Binder design against an ASCH domain-containing protein

A loop arginine was the most distinctive residue of the site on this ASCH domain-containing protein, meeting the starting 86-residue minibinder through both hydrogen bonds and packing. All structures and binding effects described here were predicted by computation and should not be taken as experimental results.

Target sequence: MILGFRTTHKGRPTGFVEKINSGQKIHTLREDKNQRWRAGRHIEFATGVRTKQYSQFKNDTCKSTQRVFMSMGQVRLEISIDDTYLYPPDIKELAINDGFDTVEDFYNWFVPLVQEAEKDGKHGLPLRLIHWTDKRY

Starting binder: SSYIDAIFKALSDLFQPPDDEDDDDDDETDKLMDKVYEGVDNAMEYSDDDDVEYAIELLEEYIEKNKDNPFAVDFIKEVIKELKNR

A model of the two together, with the target as the first chain:
């Protein structure tokens, strides 16, 4: 299955291709309402999806998935993995392993998505954490 | 069948360029791909074998029509693989 990665966000390079190839980025977070992602799924890593600049850069296999839920708290984004609440050190580990340089970059990516979901009357944003390594939280 | 038509409708939506330069296009792209695979699952469950085989023939023609779109070629090949894996 094709898994697309952005090369820019808010006018800045993401570095995701380099981070995936180096083993620094070891997972991704996606909406997956129909549960398409599961252990054993082939992953085709690509950039420029839906464009003429489309390029595959890696192949791997989904090792496992975990359920993630994000919601806006009074102070910050609140995150759970498999119904276990994450505290700030755990959020930093998740963000770095997801290929962000800082927790702030991770929040800048996900806060707008969670806010949009909550405007639609939902209580937060359910996501699937897609692993292509043995790491689990 | 209506299930095969749903696959081609979803593919048509996926292969249209994004409407604007909004940074949120990756989320829409994942939703559009998911809709194609939902259509594949429905066709595998509810369509007869002759309809599925005809859909594969149409998809092979669709590859040729989209030969200048490397994403479309690769994605349609994955759809064909899923339909053959029954």
């Amino acid at each position: 299955m094709i898994l697309g990665f952005r090369t820019t966000h808010k006018g800045r390079p993401t570095g995701f291709v380099e981070k995936i190839n180096s083993g620094q980025k070891i997972h991704t977070l996606r909406e997956d309402k129909n549960q398409r992602w599961r252990a054993g799924r082939h992953i085709e890593f690509a950039t420029g999806v839906r464009t003429k600049q489309y390029s595959q850069f890696k192949n791997d296999t989904c090792k496992s998935t975990q359920r993630v839920f994000m919601s806006m708290g009074q102070v910050r984004l609140e995150i759970s993995i498999d119904d276990t609440y994450l505290y700030p050190p755990d959020i930093k580990e998740l963000a770095i392993n997801d290929g962000f340089d800082t927790v702030e970059d991770f929040y800048n990516w996900f806060v707008p998505l969670v806010q949009e979901a909550e405007k639609d009357g939902k209580h937060g944003l359910p996501l699937r954490l897609i692993h292509w390594t043995d790491k689990r939280y | 069948s209506s299930y095969i038509d749903a696959i081609f409708k979803a593919l048509s939506d996926l292969f249209q360029p994004p409407d604007d330069e909004d940074d949120d296009d990756d989320d829409e792209t994942d939703k559009l791909m998911d809709k194609v695979y939902e259509g594949v699952d429905n066709a595998m469950e509810y369509s007869d074998d002759d309809d599925v085989e005809y859909a594969i023939e149409l998809l092979e023609e669709y590859i040729e029509k989209n030969k200048d779109n490397p994403f479309a070629v690769d994605f349609i090949k994955e759809v064909i693989k899923e339909l053959k894996n029954r």

That arginine, target R50, contacted binder L14, Q16, P18, T29 and F71. Acidic residues of the binder's second helix formed salt bridges with target R6, R30 and R36, while its fourth helix lay against target M1, I2, V49 and Y54. Each round mutated the best design so far, called the current lead.

Round 1. Introducing L14→D/E28→Y gave a large decline in predicted binding. In the first helix, binder L14 had packed against target R50 and held it by a backbone hydrogen bond; aspartate kept no steady contact despite its complementary charge. Binder Y28 gained packing on target V49 and R50, but binder Q16 and T29 lost their hydrogen bonds to R50, suggesting a disturbed arrangement around the arginine.

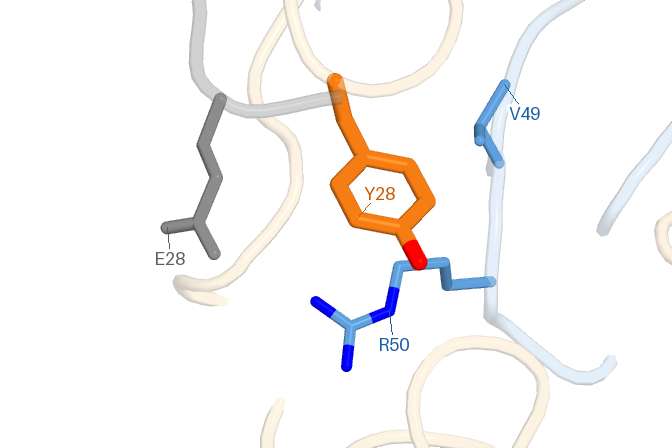
E28→Y beside target V49 and R50, with the old side chain gray, the new one orange and target residues blue. Throughout, dashed lines are the polar contacts of just the one model drawn; the text goes by what most predictions agree on, which may be fewer bonds.

Round 2. For E78→N, the prediction was that binding improved. Binder E78, in the fourth helix, had packed on target M1 and hydrogen-bonded to its backbone, but lay close to the like-charged target E44. Asparagine gave up the M1 contacts and hydrogen-bonded to E44, so the gain probably came from replacing repulsion with a favorable polar contact. This variant became the current lead.

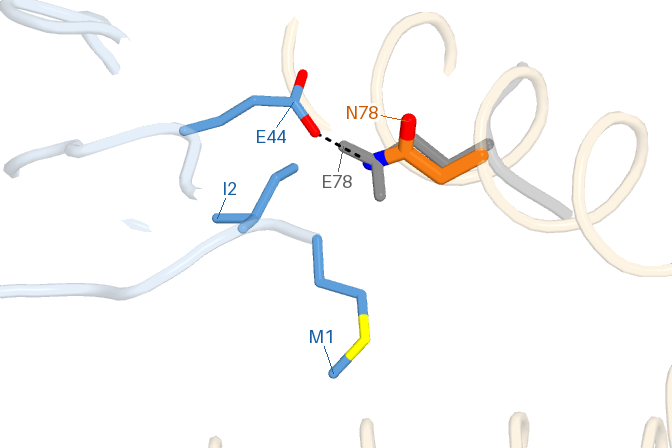
E78→N with target M1, I2 and E44.

Round 3. Relative to the current lead, E38→N made a roughly equivalent binder in the model. Binder E38, in the second helix, had only grazed target N34, whereas asparagine hydrogen-bonded to both N34 and target R36. The new bonds brought no evident benefit, and the mutation was not kept.

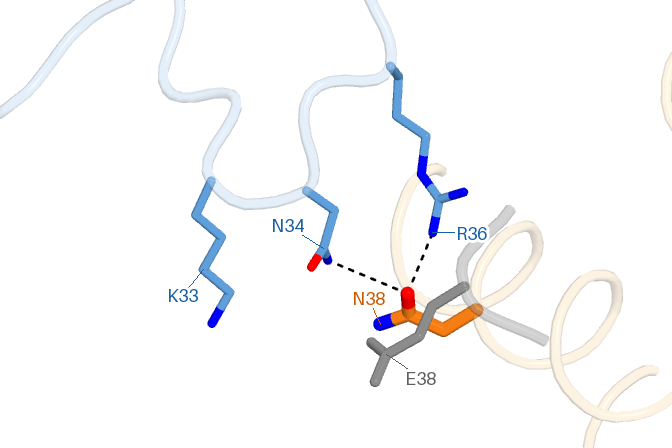
E38→N with target K33, N34 and R36.

Round 4. The D34→L/P70→A change hurt predicted binding severely. Binder D34, in the second helix, had formed a salt bridge with target R36 and a hydrogen bond with target N34; leucine could make neither and simply packed on R36. Binder A70 packed on target Y54 as proline had. The lost polar contacts at position 34 were the likelier cause, although the mutations were not separated.

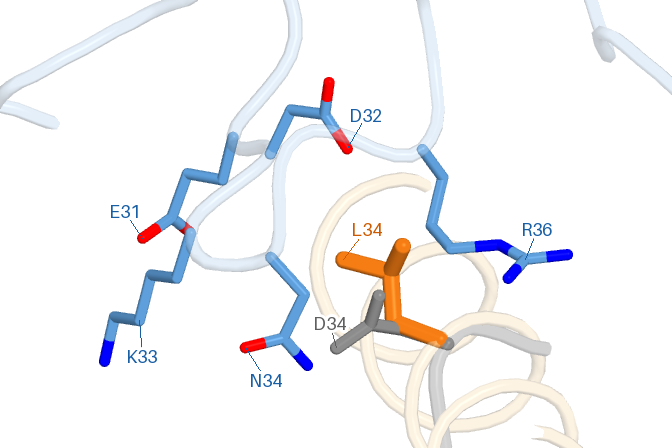
D34→L with target D32, N34, R36 and their neighbors.

Round 5. The L32→F/Y37→I variant was expected to bind less tightly than the current lead. In the second helix, binder F32 packed on target R50, which leucine had hardly reached, and binder I37 retained the tyrosine's contacts with target M1 and R36. Binder D30 gained a salt bridge with target R36, while binder D34 lost its hydrogen bond to target N34. These mixed changes did not clearly explain the decline.

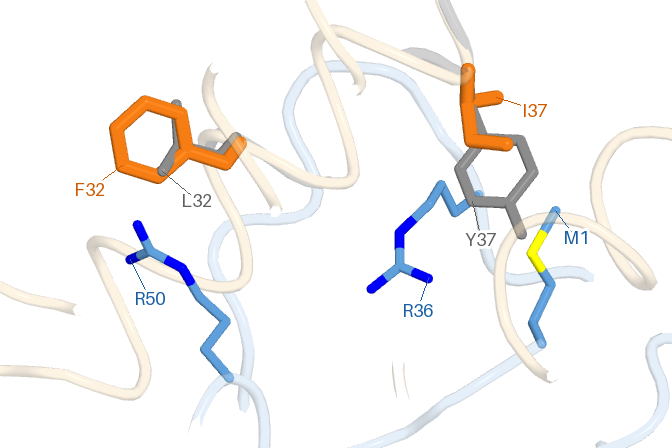
Y37→I and L32→F with target M1, R36 and R50.

Round 6. Introducing F75→R produced a steep fall in computed binding. Binder F75, in the fourth helix, had packed on target I2. Arginine still did so and added a salt bridge with target E44, but the neighboring binder D74 lost its hydrogen bond to target Q56. A flexible, charged side chain was probably a poor substitute for an aromatic ring against the nonpolar isoleucine.

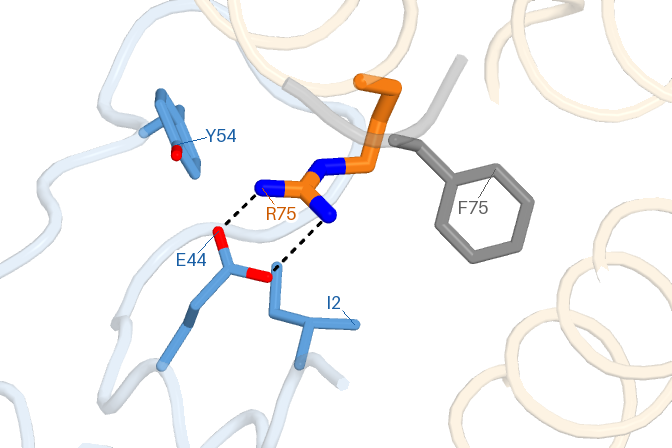
F75→R with target I2, E44 and Y54.

Round 7. With D27→E/D34→E/F71→R, modelled binding worsened greatly. The complex could not be placed with confidence, so no new contacts could be assigned. Binder D27 had lain near the like-charged target E31, binder D34 had bridged to target R36, and binder F71 had packed among target I2, V49, R50 and Y54. An arginine in that largely nonpolar patch, beside R50, was one plausible cause.

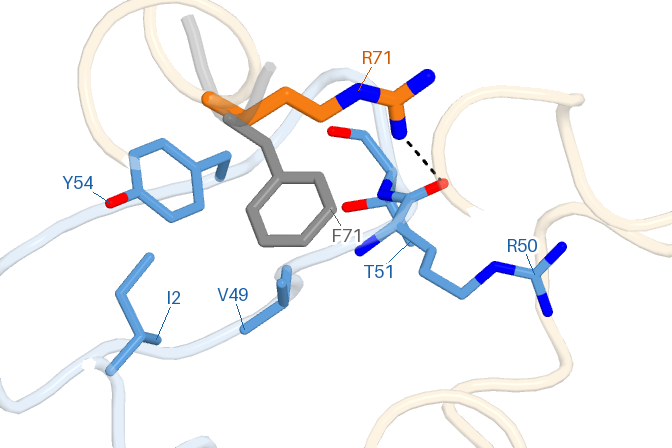
F71→R with target I2, V49, R50, T51 and Y54.

Round 8. Compared with the current lead, P18→R left the binder about equal in predicted affinity. Both side chains at this binder loop position packed on target R50. Arginine also brought a like charge close to it, which was apparently tolerated, perhaps because the loop was exposed to solvent. Proline was retained.

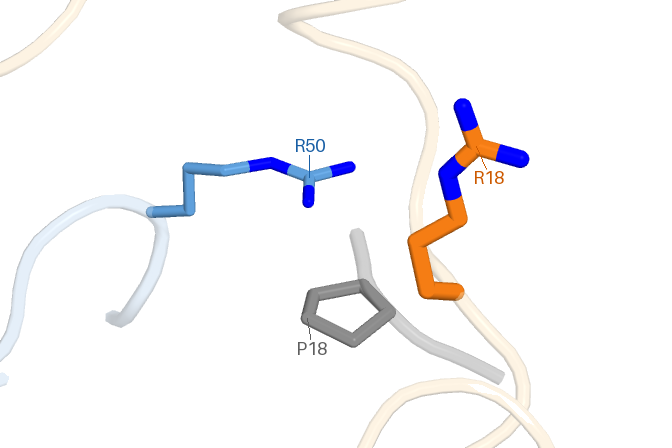
P18→R beside target R50.

Round 9. The P17→I change was essentially neutral for computed binding. Proline and isoleucine alike made only marginal contact with target R50 from the binder loop. A backbone hydrogen bond between binder D23 and target R6 disappeared without evident cost, and the current lead stood.

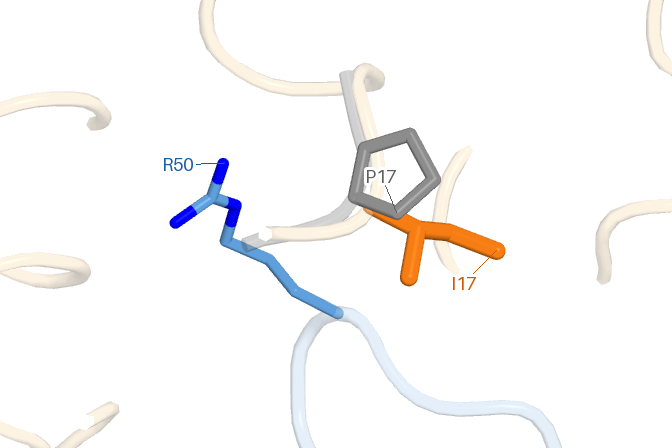
P17→I beside target R50.

Round 10. The D34→E/F71→L/D74→S variant was predicted to bind far less tightly than the current lead. Binder E34 kept the hydrogen bond to target N34 but lost the salt bridge with target R36. Binder L71 reached target V49 and Y54 but no longer I2 or R50, and binder S74 packed on Y54 without the aspartate's hydrogen bonds to Y54 and target Q56. Each mutation removed contacts, so any of them could have contributed.

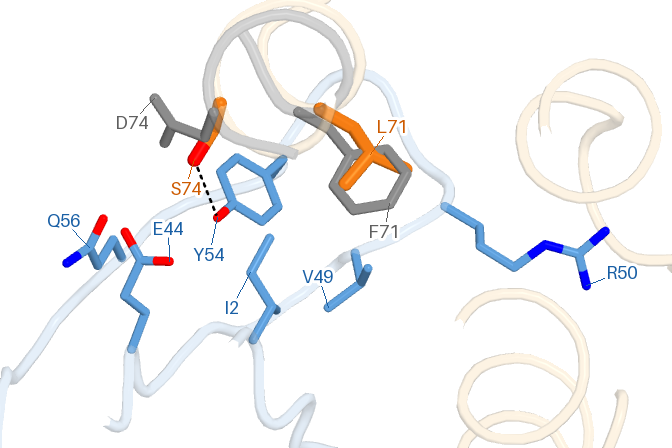
F71→L and D74→S with target I2, V49, R50, Y54 and Q56.

Round 11. Introducing D24→P/K31→R brought an improvement in predicted binding. In the binder loop, D24 had only brushed target R6, whereas proline packed on target T51. In the second helix, binder R31 formed a salt bridge with target E31, which lysine had scarcely contacted. Arginine's broad charged group and proline's rigidity may both have helped, and the pair was carried into the current lead.

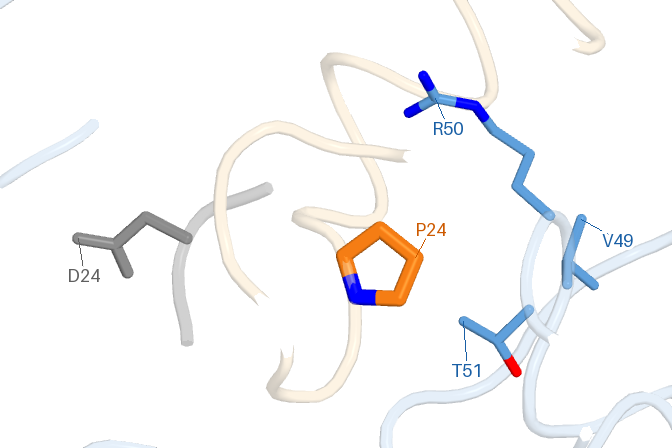
D24→P with target V49, R50 and T51, the old binder laid onto the new pose.

Round 12. For R31→A/F75→M, the model indicated that binding worsened. Alanine at binder position 31 abolished the salt bridge with target E31, and methionine at 75 made little contact with target I2, where phenylalanine had packed. Binder P24 also left target T51. A new salt bridge from binder E28 to target R50 evidently did not compensate.

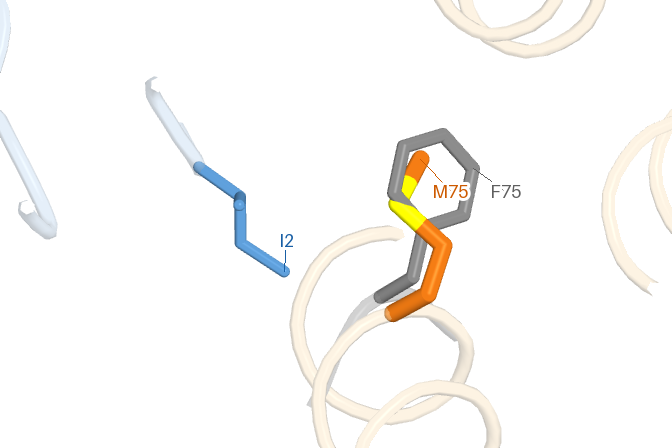
F75→M beside target I2.

Round 13. Relative to the current lead, L14→Q/P24→M/D34→Y made a much poorer binder in the prediction. Binder Q14 kept the backbone hydrogen bond to target R50 but lost the packing, and binder M24 lost proline's contact with target T51. Binder Y34 packed on target M1 and R36 and hydrogen-bonded to target W37, at the expense of the R36 salt bridge and the bond to target N34. The new contacts appeared to be a poor exchange.

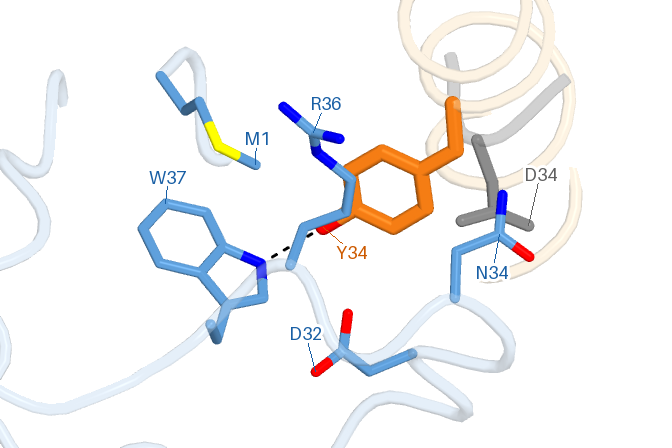
D34→Y with target M1, D32, N34, R36 and W37.

Round 14. The L14→Q/D34→E change sharply weakened modelled binding. This time binder Q14 packed on target R50 but lacked the backbone hydrogen bond. Binder E34 lost its links to target N34 and R36, instead packing on the like-charged target D32 and hydrogen-bonding to the backbone of target K33. As in round 10, glutamate failed to reproduce the salt bridge, suggesting that length mattered as well as charge.

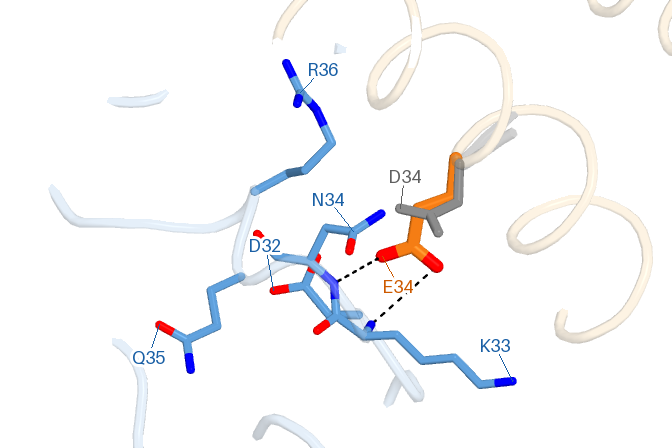
D34→E with target D32, K33, N34 and R36.

Round 15. The D27→R/E38→R variant was expected to bind about as tightly as the current lead. Binder R27, in the second helix, replaced repulsion from target E31 with salt bridges to E31 and target E116, and packed on target L113. Binder R38 hydrogen-bonded to target N34 but sat near the like-charged target R36. The effects may have cancelled, and neither mutation was kept.

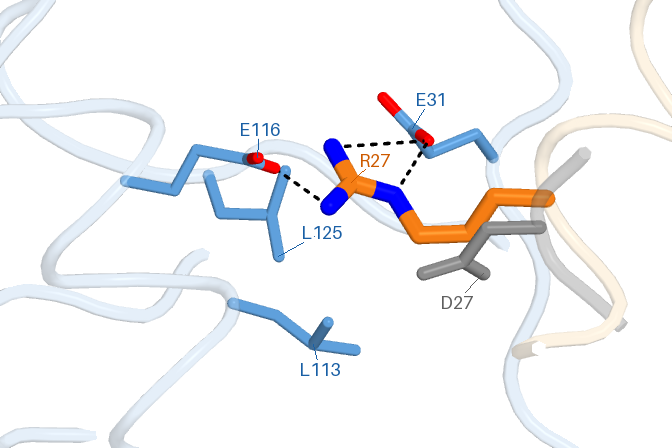
D27→R with target E31, L113, E116 and L125.

Round 16. Introducing D27→V/T29→N/E38→D gave a gain in computed binding. Binder V27 removed the negative charge near target E31 and packed on target L113. Threonine at binder position 29 had by then only packed on target V49 and R50; asparagine kept that packing and added a hydrogen bond to R50. Binder D38 stayed peripheral, and binder P24 traded target T51 for a backbone hydrogen bond to target R6. Positions 27 and 29 offered the likeliest explanation, though neither was isolated, and all three mutations entered the current lead.

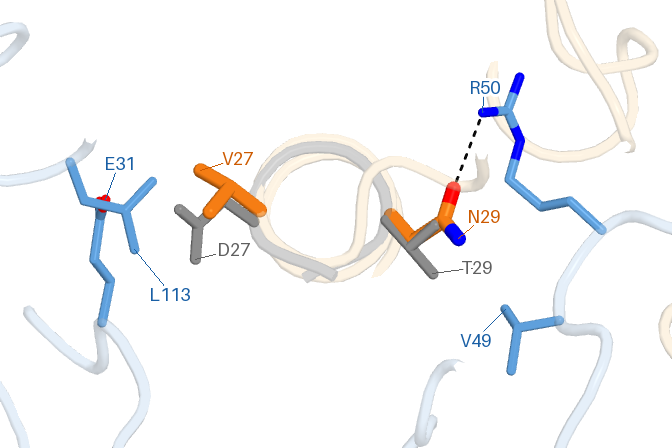
T29→N and D27→V with target E31, V49, R50 and L113.

Round 17. With Q16→H, predicted binding held about level. Glutamine and histidine at this binder loop position both made a backbone hydrogen bond to target R50, a contact that plausibly depended little on the side chain. Glutamine was retained.

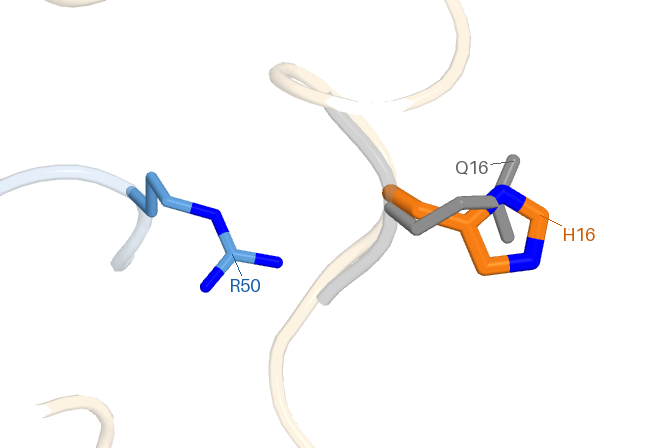
Q16→H beside target R50.

Round 18. Against the current lead, L14→Q/L32→E/P70→L made a far weaker binder in the model. No reliable binding position emerged, leaving the new contacts unknown. Binder L14 and L32 had both packed on target R50, and binder P70 on target Y54. Making both leucines polar may have undermined the surface holding R50, or the binder's own fold.

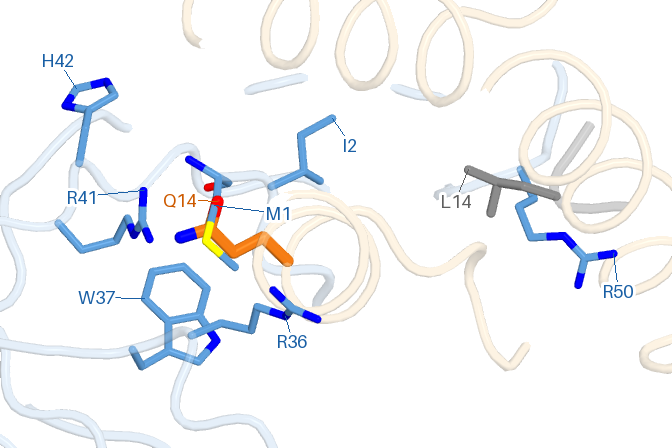
L14→Q with target R50 and other residues including M1, I2 and R36, the variant laid onto the earlier design's pose.

Round 19. The N29→D change made little difference to predicted binding. Aspartate at binder position 29 preserved the packing on target V49 and R50 and turned the hydrogen bond with R50 into a salt bridge. The charge offered no apparent advantage over the neutral amide, so asparagine stayed.

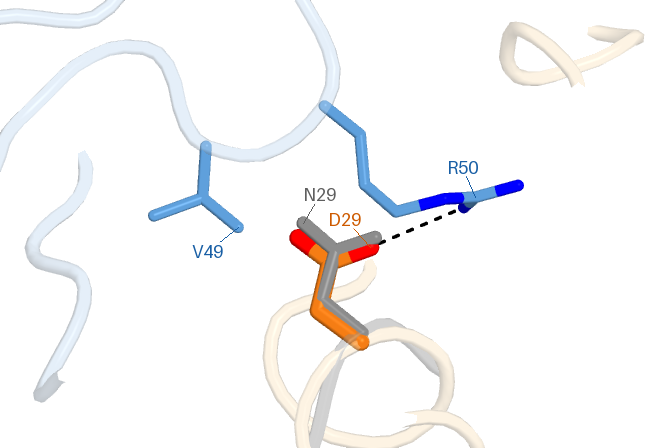
N29→D with target V49 and R50.

The best design overall was that of round 16, carrying D24→P/D27→V/T29→N/K31→R/E38→D/E78→N. It had a confidently modelled interface and was predicted to bind far better than the starting binder.

Final binder: SSYIDAIFKALSDLFQPPDDEDDPDDVENDRLMDKVYDGVDNAMEYSDDDDVEYAIELLEEYIEKNKDNPFAVDFIKNVIKELKNR

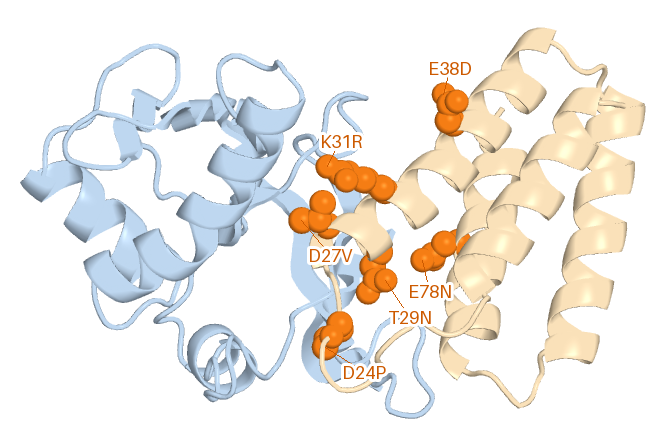
The final complex, with the target pale blue, the binder pale orange and side chains that differ from the start as orange spheres.

The predictions favored a binder that surrounded target R50 with nonpolar packing and hydrogen bonds, supplied here by binder L14, Q16, L32 and either asparagine or aspartate at 29. They also favored aromatic binder residues on the target's nonpolar patch, with F71 against I2, V49 and Y54 and F75 against I2, alongside hydrogen bonds from binder D74 to target Y54 and Q56. Binder D34 suited target N34 and R36 better than any replacement appeared to. Every variant altering binder position 14, 34 or 71 fared much worse, although always in combination with other mutations.

Near the target's acidic residues, the predictions favored neutral or positive partners: binder N78 at target E44 and, on evidence from combined mutations, binder R31 at target E31 and binder V27 against target L113. Binder positions 16 to 18 and 38 tolerated the substitutions tried. The changes to avoid were acids facing target E31 or E44, polar replacements for binder L14, arginine in place of either interface phenylalanine, and any loss of the short aspartate at target R36. An added salt bridge did not in itself improve predicted binding.